How a nanobody reads a polar patch on a WYL domain-containing protein

What should a binder do with an arginine that sits in a helix, when every other target residue at the site lies in a strand or a loop? That arginine has a tyrosine and an aspartate for neighbors at the interface, and not far away runs an acidic stretch flanked by more arginines. The target is a WYL domain-containing protein from an unclassified Streptomyces, and the chain shown may be one domain of it. The binder is a nanobody, a single antibody domain that makes its contacts mostly through three loops, CDR1 to CDR3. Every structure and every outcome described here is computed by a structure prediction model; none is measured.

Target sequence: MIRTLRTARRSLRAALAAGRHMVSAAISAHHRLLVRLLAAADTGAVVRIRYQDQHGTVSVRDISPHTLRPTNAGDITVRAFDWRDGEDTTFRTDRIQLAA
Starting nanobody: EVQLLESGGGLVQAGDSLRLSCAASGRTSSTYRMGWFRQAPGKEREFVAAIKLRRGRTYYADSVKGRFTISRDNAKNTVYLQMNSLKPEDTAIYYCAADTGNYPDGDYYEELYDYWGQGTQVTVSS

Residues are numbered sequentially along each chain, not by an antibody scheme. The helix arginine is target Arg95, and the acidic stretch is Asp85 to Asp88. In the starting model, CDR3 covers Tyr51, Gln54 and Thr90 of the target, while CDR2 lies toward the acidic stretch. Each design below is compared with the reference, meaning the best version so far.

Binder Tyr103, in CDR3, lies against target Thr90. What happens with a smaller, more polar ring, Tyr103→His?

Result: the replacement is strongly favored by the calculation, and it becomes the reference. His103 still rests on Thr90. Elsewhere, binder Tyr32 now meets Glu87, and binder Arg54 hydrogen-bonds to the backbone of Gly86. The direct contact hardly changes, so the contacts do not fully explain the size of the gain.

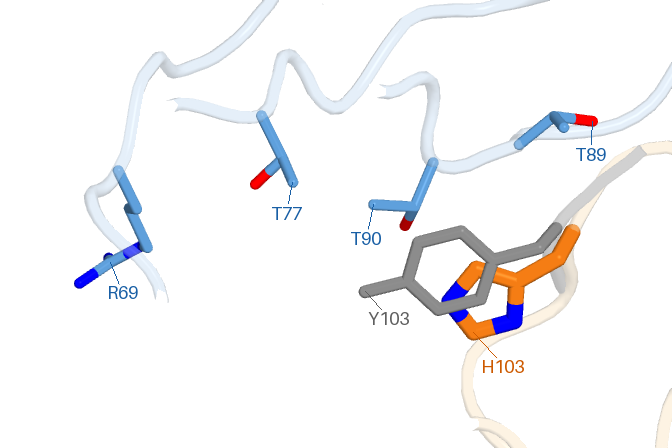
Tyr103→His near target Thr89 and Thr90, with the old side chain in gray, the new one in orange and the target's residues in blue. Only one of the repeated predictions is pictured each time, with dashes for its possible hydrogen bonds; the text goes by what most predictions agree on, which may be fewer bonds.

Binder Tyr109 hydrogen-bonds to target Arg95 and lies against Gln54. Does it need its hydroxyl? The test is Tyr109→Phe.

Result: the calculation strongly disfavors this one, and the reference stays. Phe109 keeps its backbone hydrogen bond to Gln54 and now lies against Arg95, but the hydrogen bond to Arg95 is gone. Losing the polar hydroxyl is a likely reason.

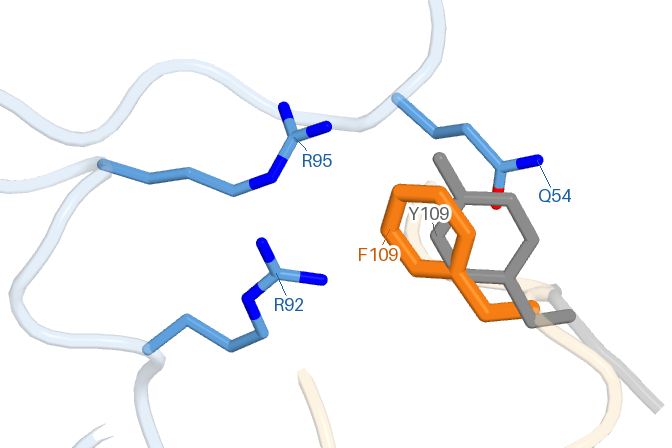
Tyr109→Phe beside target Gln54, Arg92 and Arg95.

In CDR2, binder Arg54 reaches the backbone of target Gly86. Could a short, neutral side chain serve here, as in Arg54→Thr?

Result: strongly disfavored by the calculation, so the reference is unchanged. Thr54 hydrogen-bonds to Glu87 instead, but Tyr32 loses Glu87, binder Arg57 loses its salt bridge with Asp85, and binder Gly106 loses its backbone pairing with Gln54. Removing a positive charge beside an acidic stretch probably hurts.

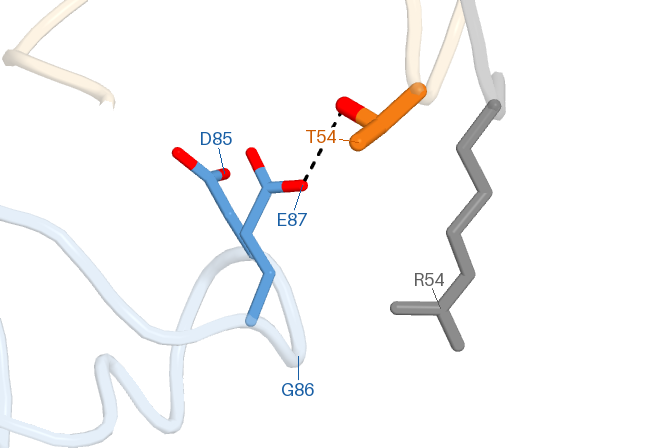
Arg54→Thr at target Asp85, Gly86 and Glu87.

Binder Tyr59, at the far end of CDR2, packs against target His55 and hydrogen-bonds to it. What does a long, positive side chain do there, in Tyr59→Lys?

Result: this replacement is strongly disfavored by the calculation and is not carried forward. The model no longer places the binder with confidence, so no new contacts can be read. Lysine lacks the aromatic ring, and its positive charge may suit a histidine poorly.

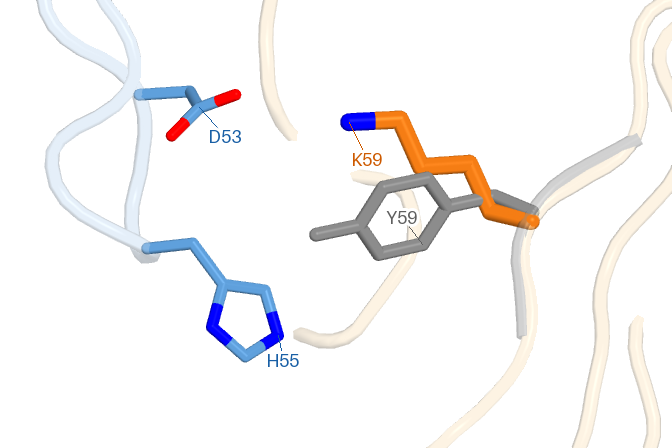
Tyr59→Lys near target Asp53 and His55, laid onto the earlier design's pose.

Binder Asp107 hydrogen-bonds to target Tyr51 and to the backbone of Gln54. How much rests on that side chain? Asp107→Gly removes it.

Result: the calculation comes out strongly against the design, and the reference holds. Confidence in the placement is lost. Glycine has no side chain with which to replace either hydrogen bond, which is the simplest inference.

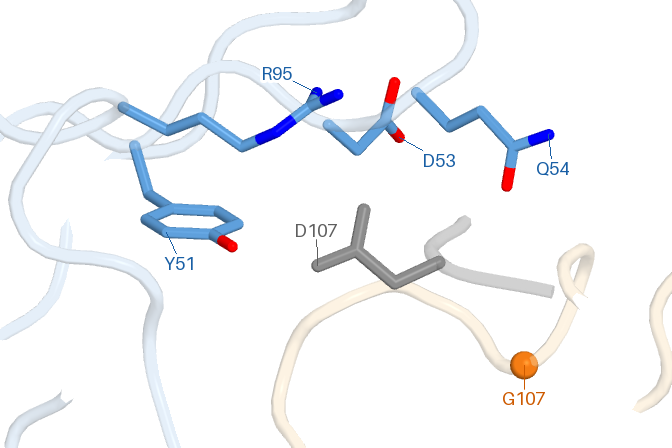
Asp107→Gly near target Tyr51, Asp53, Gln54 and Arg95, laid onto the earlier design's pose.

Binder Pro104 nestles among target Tyr51, Thr89 and Phe91. Is a smaller nonpolar residue enough? Consider Pro104→Ala.

Result: strongly disfavored by the calculation; the reference stands. Ala104 still touches Tyr51 and Phe91 and even gains a backbone pairing with Thr90, but contact with Thr89 disappears. Less nonpolar surface is a plausible cause.

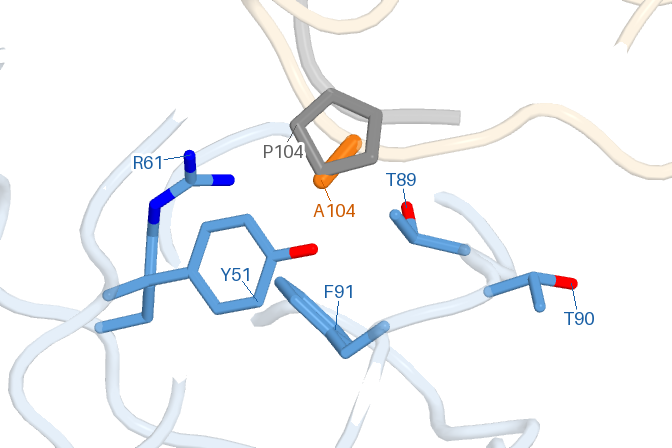
Pro104→Ala among target Tyr51, Thr89, Thr90 and Phe91.

Binder Tyr108 covers target Gln54 and His55 and hydrogen-bonds to His55. Would a greasy side chain without a ring or hydroxyl do, as in Tyr108→Leu?

Result: the design is strongly disfavored by the calculation, leaving the reference in place. The model cannot settle on a placement. Leucine can offer His55 no side-chain hydrogen bond, which may be part of the reason.

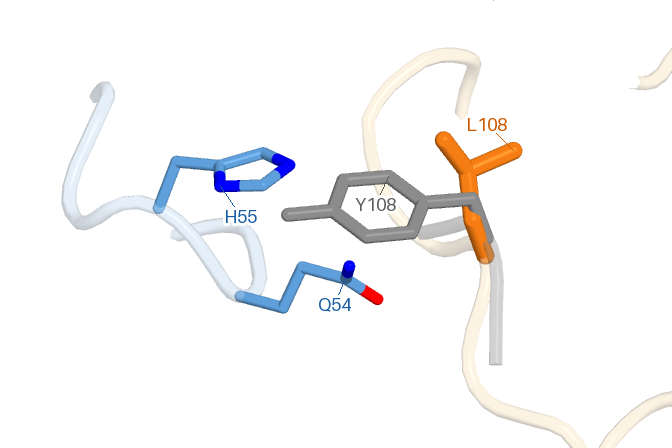
Tyr108→Leu at target Gln54 and His55.

Now two replacements together: Gly101→Trp and Pro104→His. Gly101 makes a backbone hydrogen bond to target Arg79, and Pro104 fills the spot by Tyr51, Thr89 and Phe91. What does more aromatic bulk bring?

Result: the pair is strongly disfavored by the calculation and is dropped. Neither new residue has a dependable position. Extra bulk may be hard to fit here, but the design cannot say which replacement does the harm.

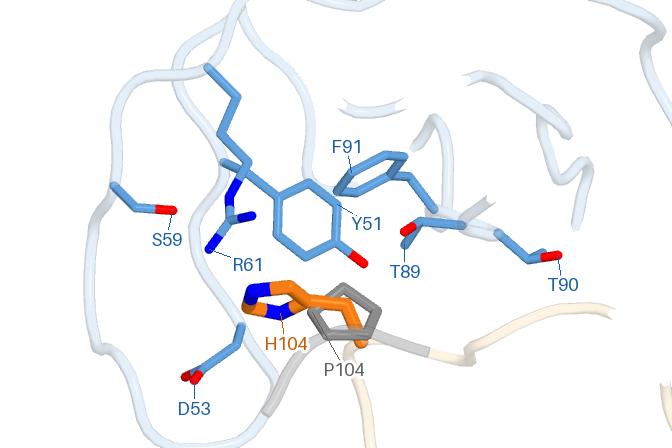
Pro104→His, from the design that also carries Gly101→Trp, near target Tyr51, Thr89 and Phe91.

Binder Arg55, next to Arg54 in CDR2, hydrogen-bonds to the backbone of target Asp85. What if it becomes polar but uncharged, Arg55→Asn?

Result: disfavored by the calculation, plainly though not to an extreme, and the reference remains. Asn55 makes no lasting contact with the target, and Tyr32 loses Glu87. A shorter, neutral side chain has less to offer Asp85.

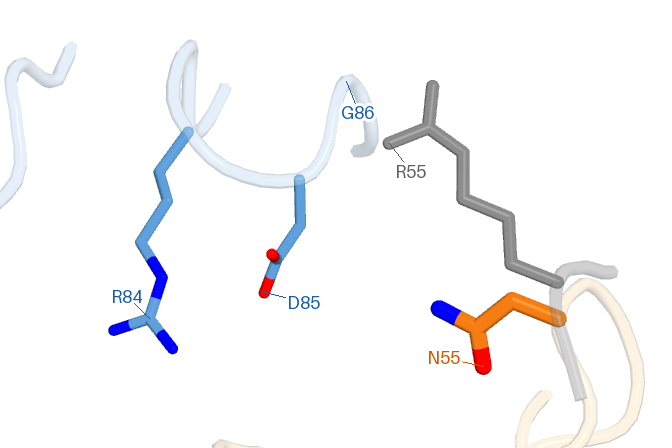
Arg55→Asn near target Arg84, Asp85 and Gly86.

Binder Asn102 hydrogen-bonds to target Glu87 and to the backbone of Asp88, and its own backbone pairs with Thr90. Can a smaller polar residue stand in, with Asn102→Ser?

Result: the calculation strongly disfavors it, and the reference does not move. The interface is no longer modelled with confidence. Serine is polar but smaller than asparagine, so it may be unable to keep both side-chain links.

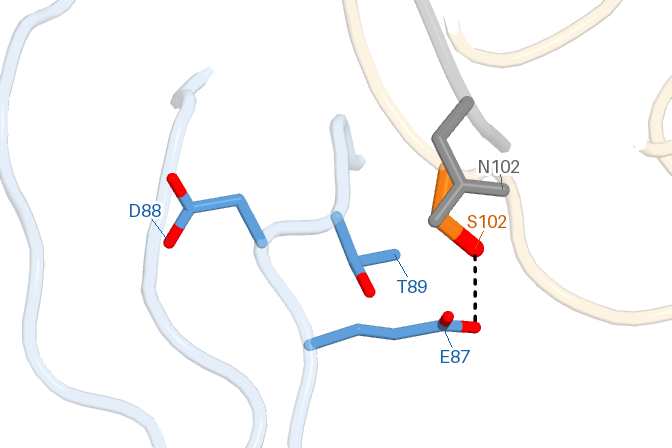
Asn102→Ser at target Glu87, Asp88 and Thr89.

Back to binder Tyr109, beside target Gln54 and Arg95. What if the ring goes but a hydroxyl remains, in Tyr109→Ser?

Result: strongly disfavored by the calculation; the reference is kept. Only the backbone hydrogen bond to Gln54 survives at this position. The binder shifts, and both the Tyr32 contact with Glu87 and the Gly106 pairing with Gln54 are lost. A small side chain probably leaves too little surface here.

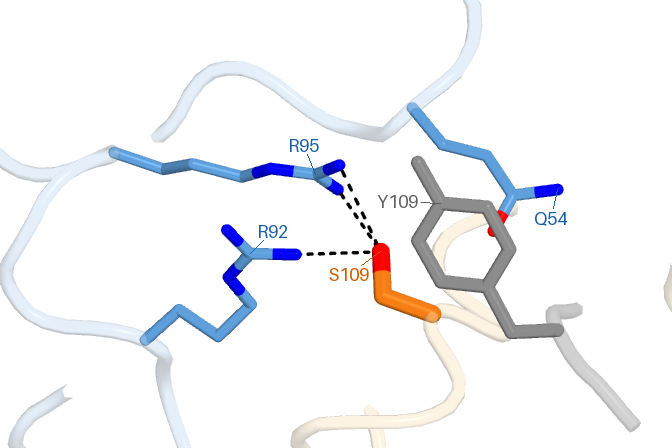
Tyr109→Ser beside target Gln54, Arg92 and Arg95.

Binder Gly106 pairs backbone to backbone with target Gln54. Does the loop tolerate a side chain there, as in Gly106→Asn?

Result: this too is strongly disfavored by the calculation, and the reference stays. No trustworthy placement emerges. Glycine is the smallest and most flexible residue, so any side chain may disturb the pairing.

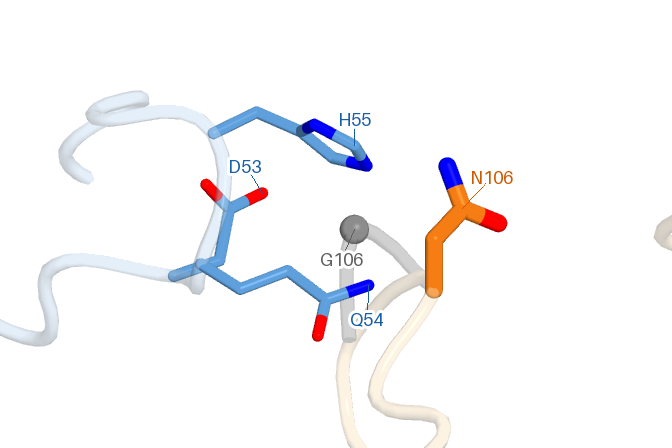
Gly106→Asn near target Asp53, Gln54 and His55.

Binder Asp107 holds target Tyr51 and the backbone of Gln54. What does a rigid, nonpolar residue do in its place, with Asp107→Pro?

Result: strongly disfavored by the calculation, so nothing is carried forward. Again the placement is uncertain. Like glycine, proline lacks the acid group, and that shared loss is the likeliest link between the two designs.

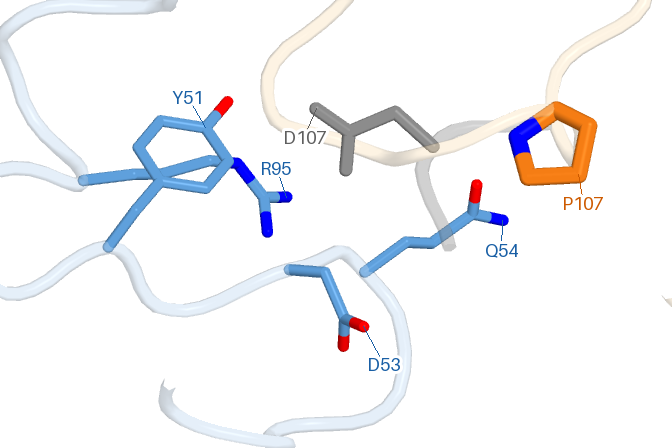
Asp107→Pro near target Tyr51, Asp53, Gln54 and Arg95, laid onto the earlier design's pose.

Take Tyr109→Phe again, this time with Leu112→Asp. In the reference, Leu112 has no steady contact with the target. How does the pair fare?

Result: the pair is favored by the calculation and becomes the new reference. Phe109 packs on Gln54, Arg92 and Arg95 of the target, though the hydrogen bond to Arg95 is gone. Asp112 forms a salt bridge with Arg92, and so does binder Glu111, while Tyr32 loses Glu87. Phe109 alone was disfavored, so the new acid beside an arginine probably matters, but Leu112→Asp is not tested by itself.

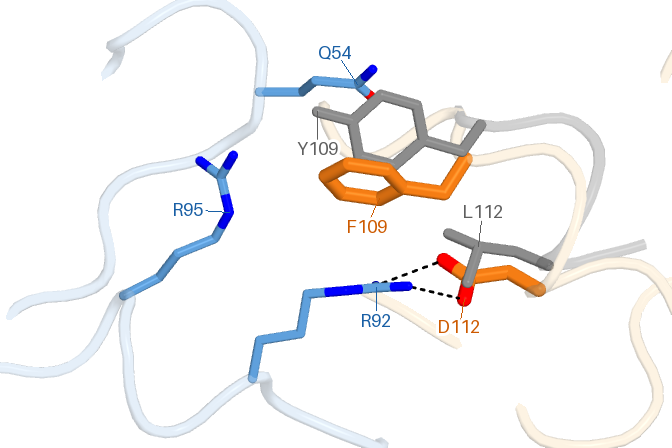
Tyr109→Phe with Leu112→Asp around target Gln54, Arg92 and Arg95.

With Asp112 in place, does position 109 still need a ring? Phe109→Asn puts a small polar group beside target Arg92 and Arg95.

Result: disfavored by the calculation, by a plain margin, and the reference holds. Asn109 keeps only its backbone hydrogen bond to Gln54. Asp107 gains a salt bridge with Arg95 and Gly101 a backbone hydrogen bond to Thr90, yet Glu111 and Asp112 both lose Arg92. The lost aromatic surface is a reasonable explanation.

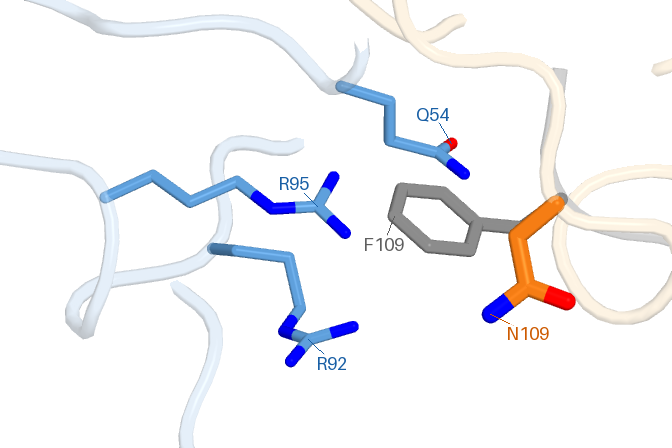
Phe109→Asn beside target Gln54, Arg92 and Arg95.

Binder His103 rests on target Thr90. Is its polarity enough without the ring? The replacement is His103→Asn.

Result: strongly disfavored by the calculation, and the reference is retained. The model gives no reliable placement. Both tyrosine and histidine lie on Thr90 with an aromatic ring, which asparagine lacks.

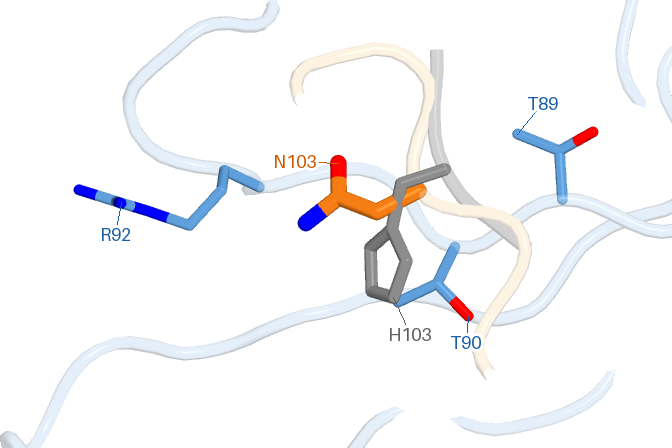
His103→Asn near target Thr89, Thr90 and Arg92.

Binder Tyr59 meets target His55 once more. What does a short, negative side chain do, in Tyr59→Asp?

Result: favored by the calculation, and it becomes the reference. Asp59 keeps both the hydrogen bond to His55 and the packing against it, and Tyr32 regains Glu87. Since histidine can carry positive charge, an acid may suit it better than lysine does.

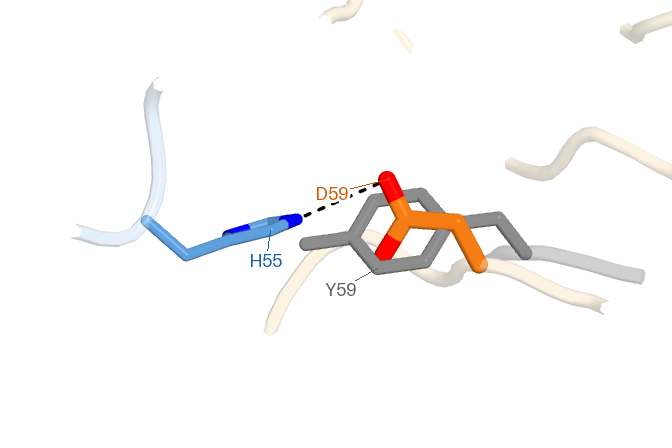
Tyr59→Asp at target His55.

The overall best design is therefore the one carrying Tyr59→Asp, Tyr103→His, Tyr109→Phe and Leu112→Asp, and the calculation strongly favors it over the starting nanobody.

Best design: EVQLLESGGGLVQAGDSLRLSCAASGRTSSTYRMGWFRQAPGKEREFVAAIKLRRGRTDYADSVKGRFTISRDNAKNTVYLQMNSLKPEDTAIYYCAADTGNHPDGDYFEEDYDYWGQGTQVTVSS

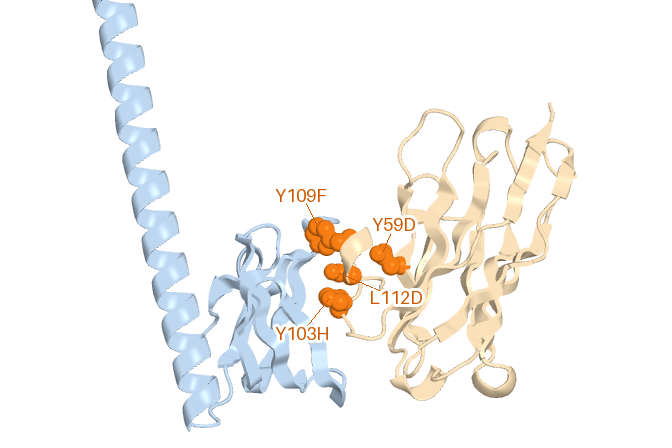
The whole final complex, with the target in pale blue, the binder in pale orange and the side chains that differ from the start as orange spheres.

What, then, does this target want from a binder, as far as the predictions go? They favor a CDR3 that keeps Asn102 for Glu87 and Asp88, Pro104 for the spot by Tyr51, Thr89 and Phe91, Gly106 for pairing with Gln54, Asp107 for Tyr51 and Gln54, and Tyr108 for Gln54 and His55. Every replacement tried at these positions is disfavored, although the Pro104→His result is tangled with Gly101→Trp.

At position 103 they favor an aromatic ring on Thr90, with histidine ahead of tyrosine. At 109 the ring matters, but so does the setting: tyrosine is preferred to phenylalanine until Asp112 arrives alongside. Acids at 111 and 112 suit Arg92, though the share owed to Asp112 alone is unknown.

In CDR2, arginines at 54 and 55 suit the acidic stretch, and an acid at 59 suits His55. The predictions advise against shortening or neutralizing those arginines, putting lysine at 59, removing the acid at 107, or adding a side chain at 106. Whether any of these designs binds in reality remains to be measured.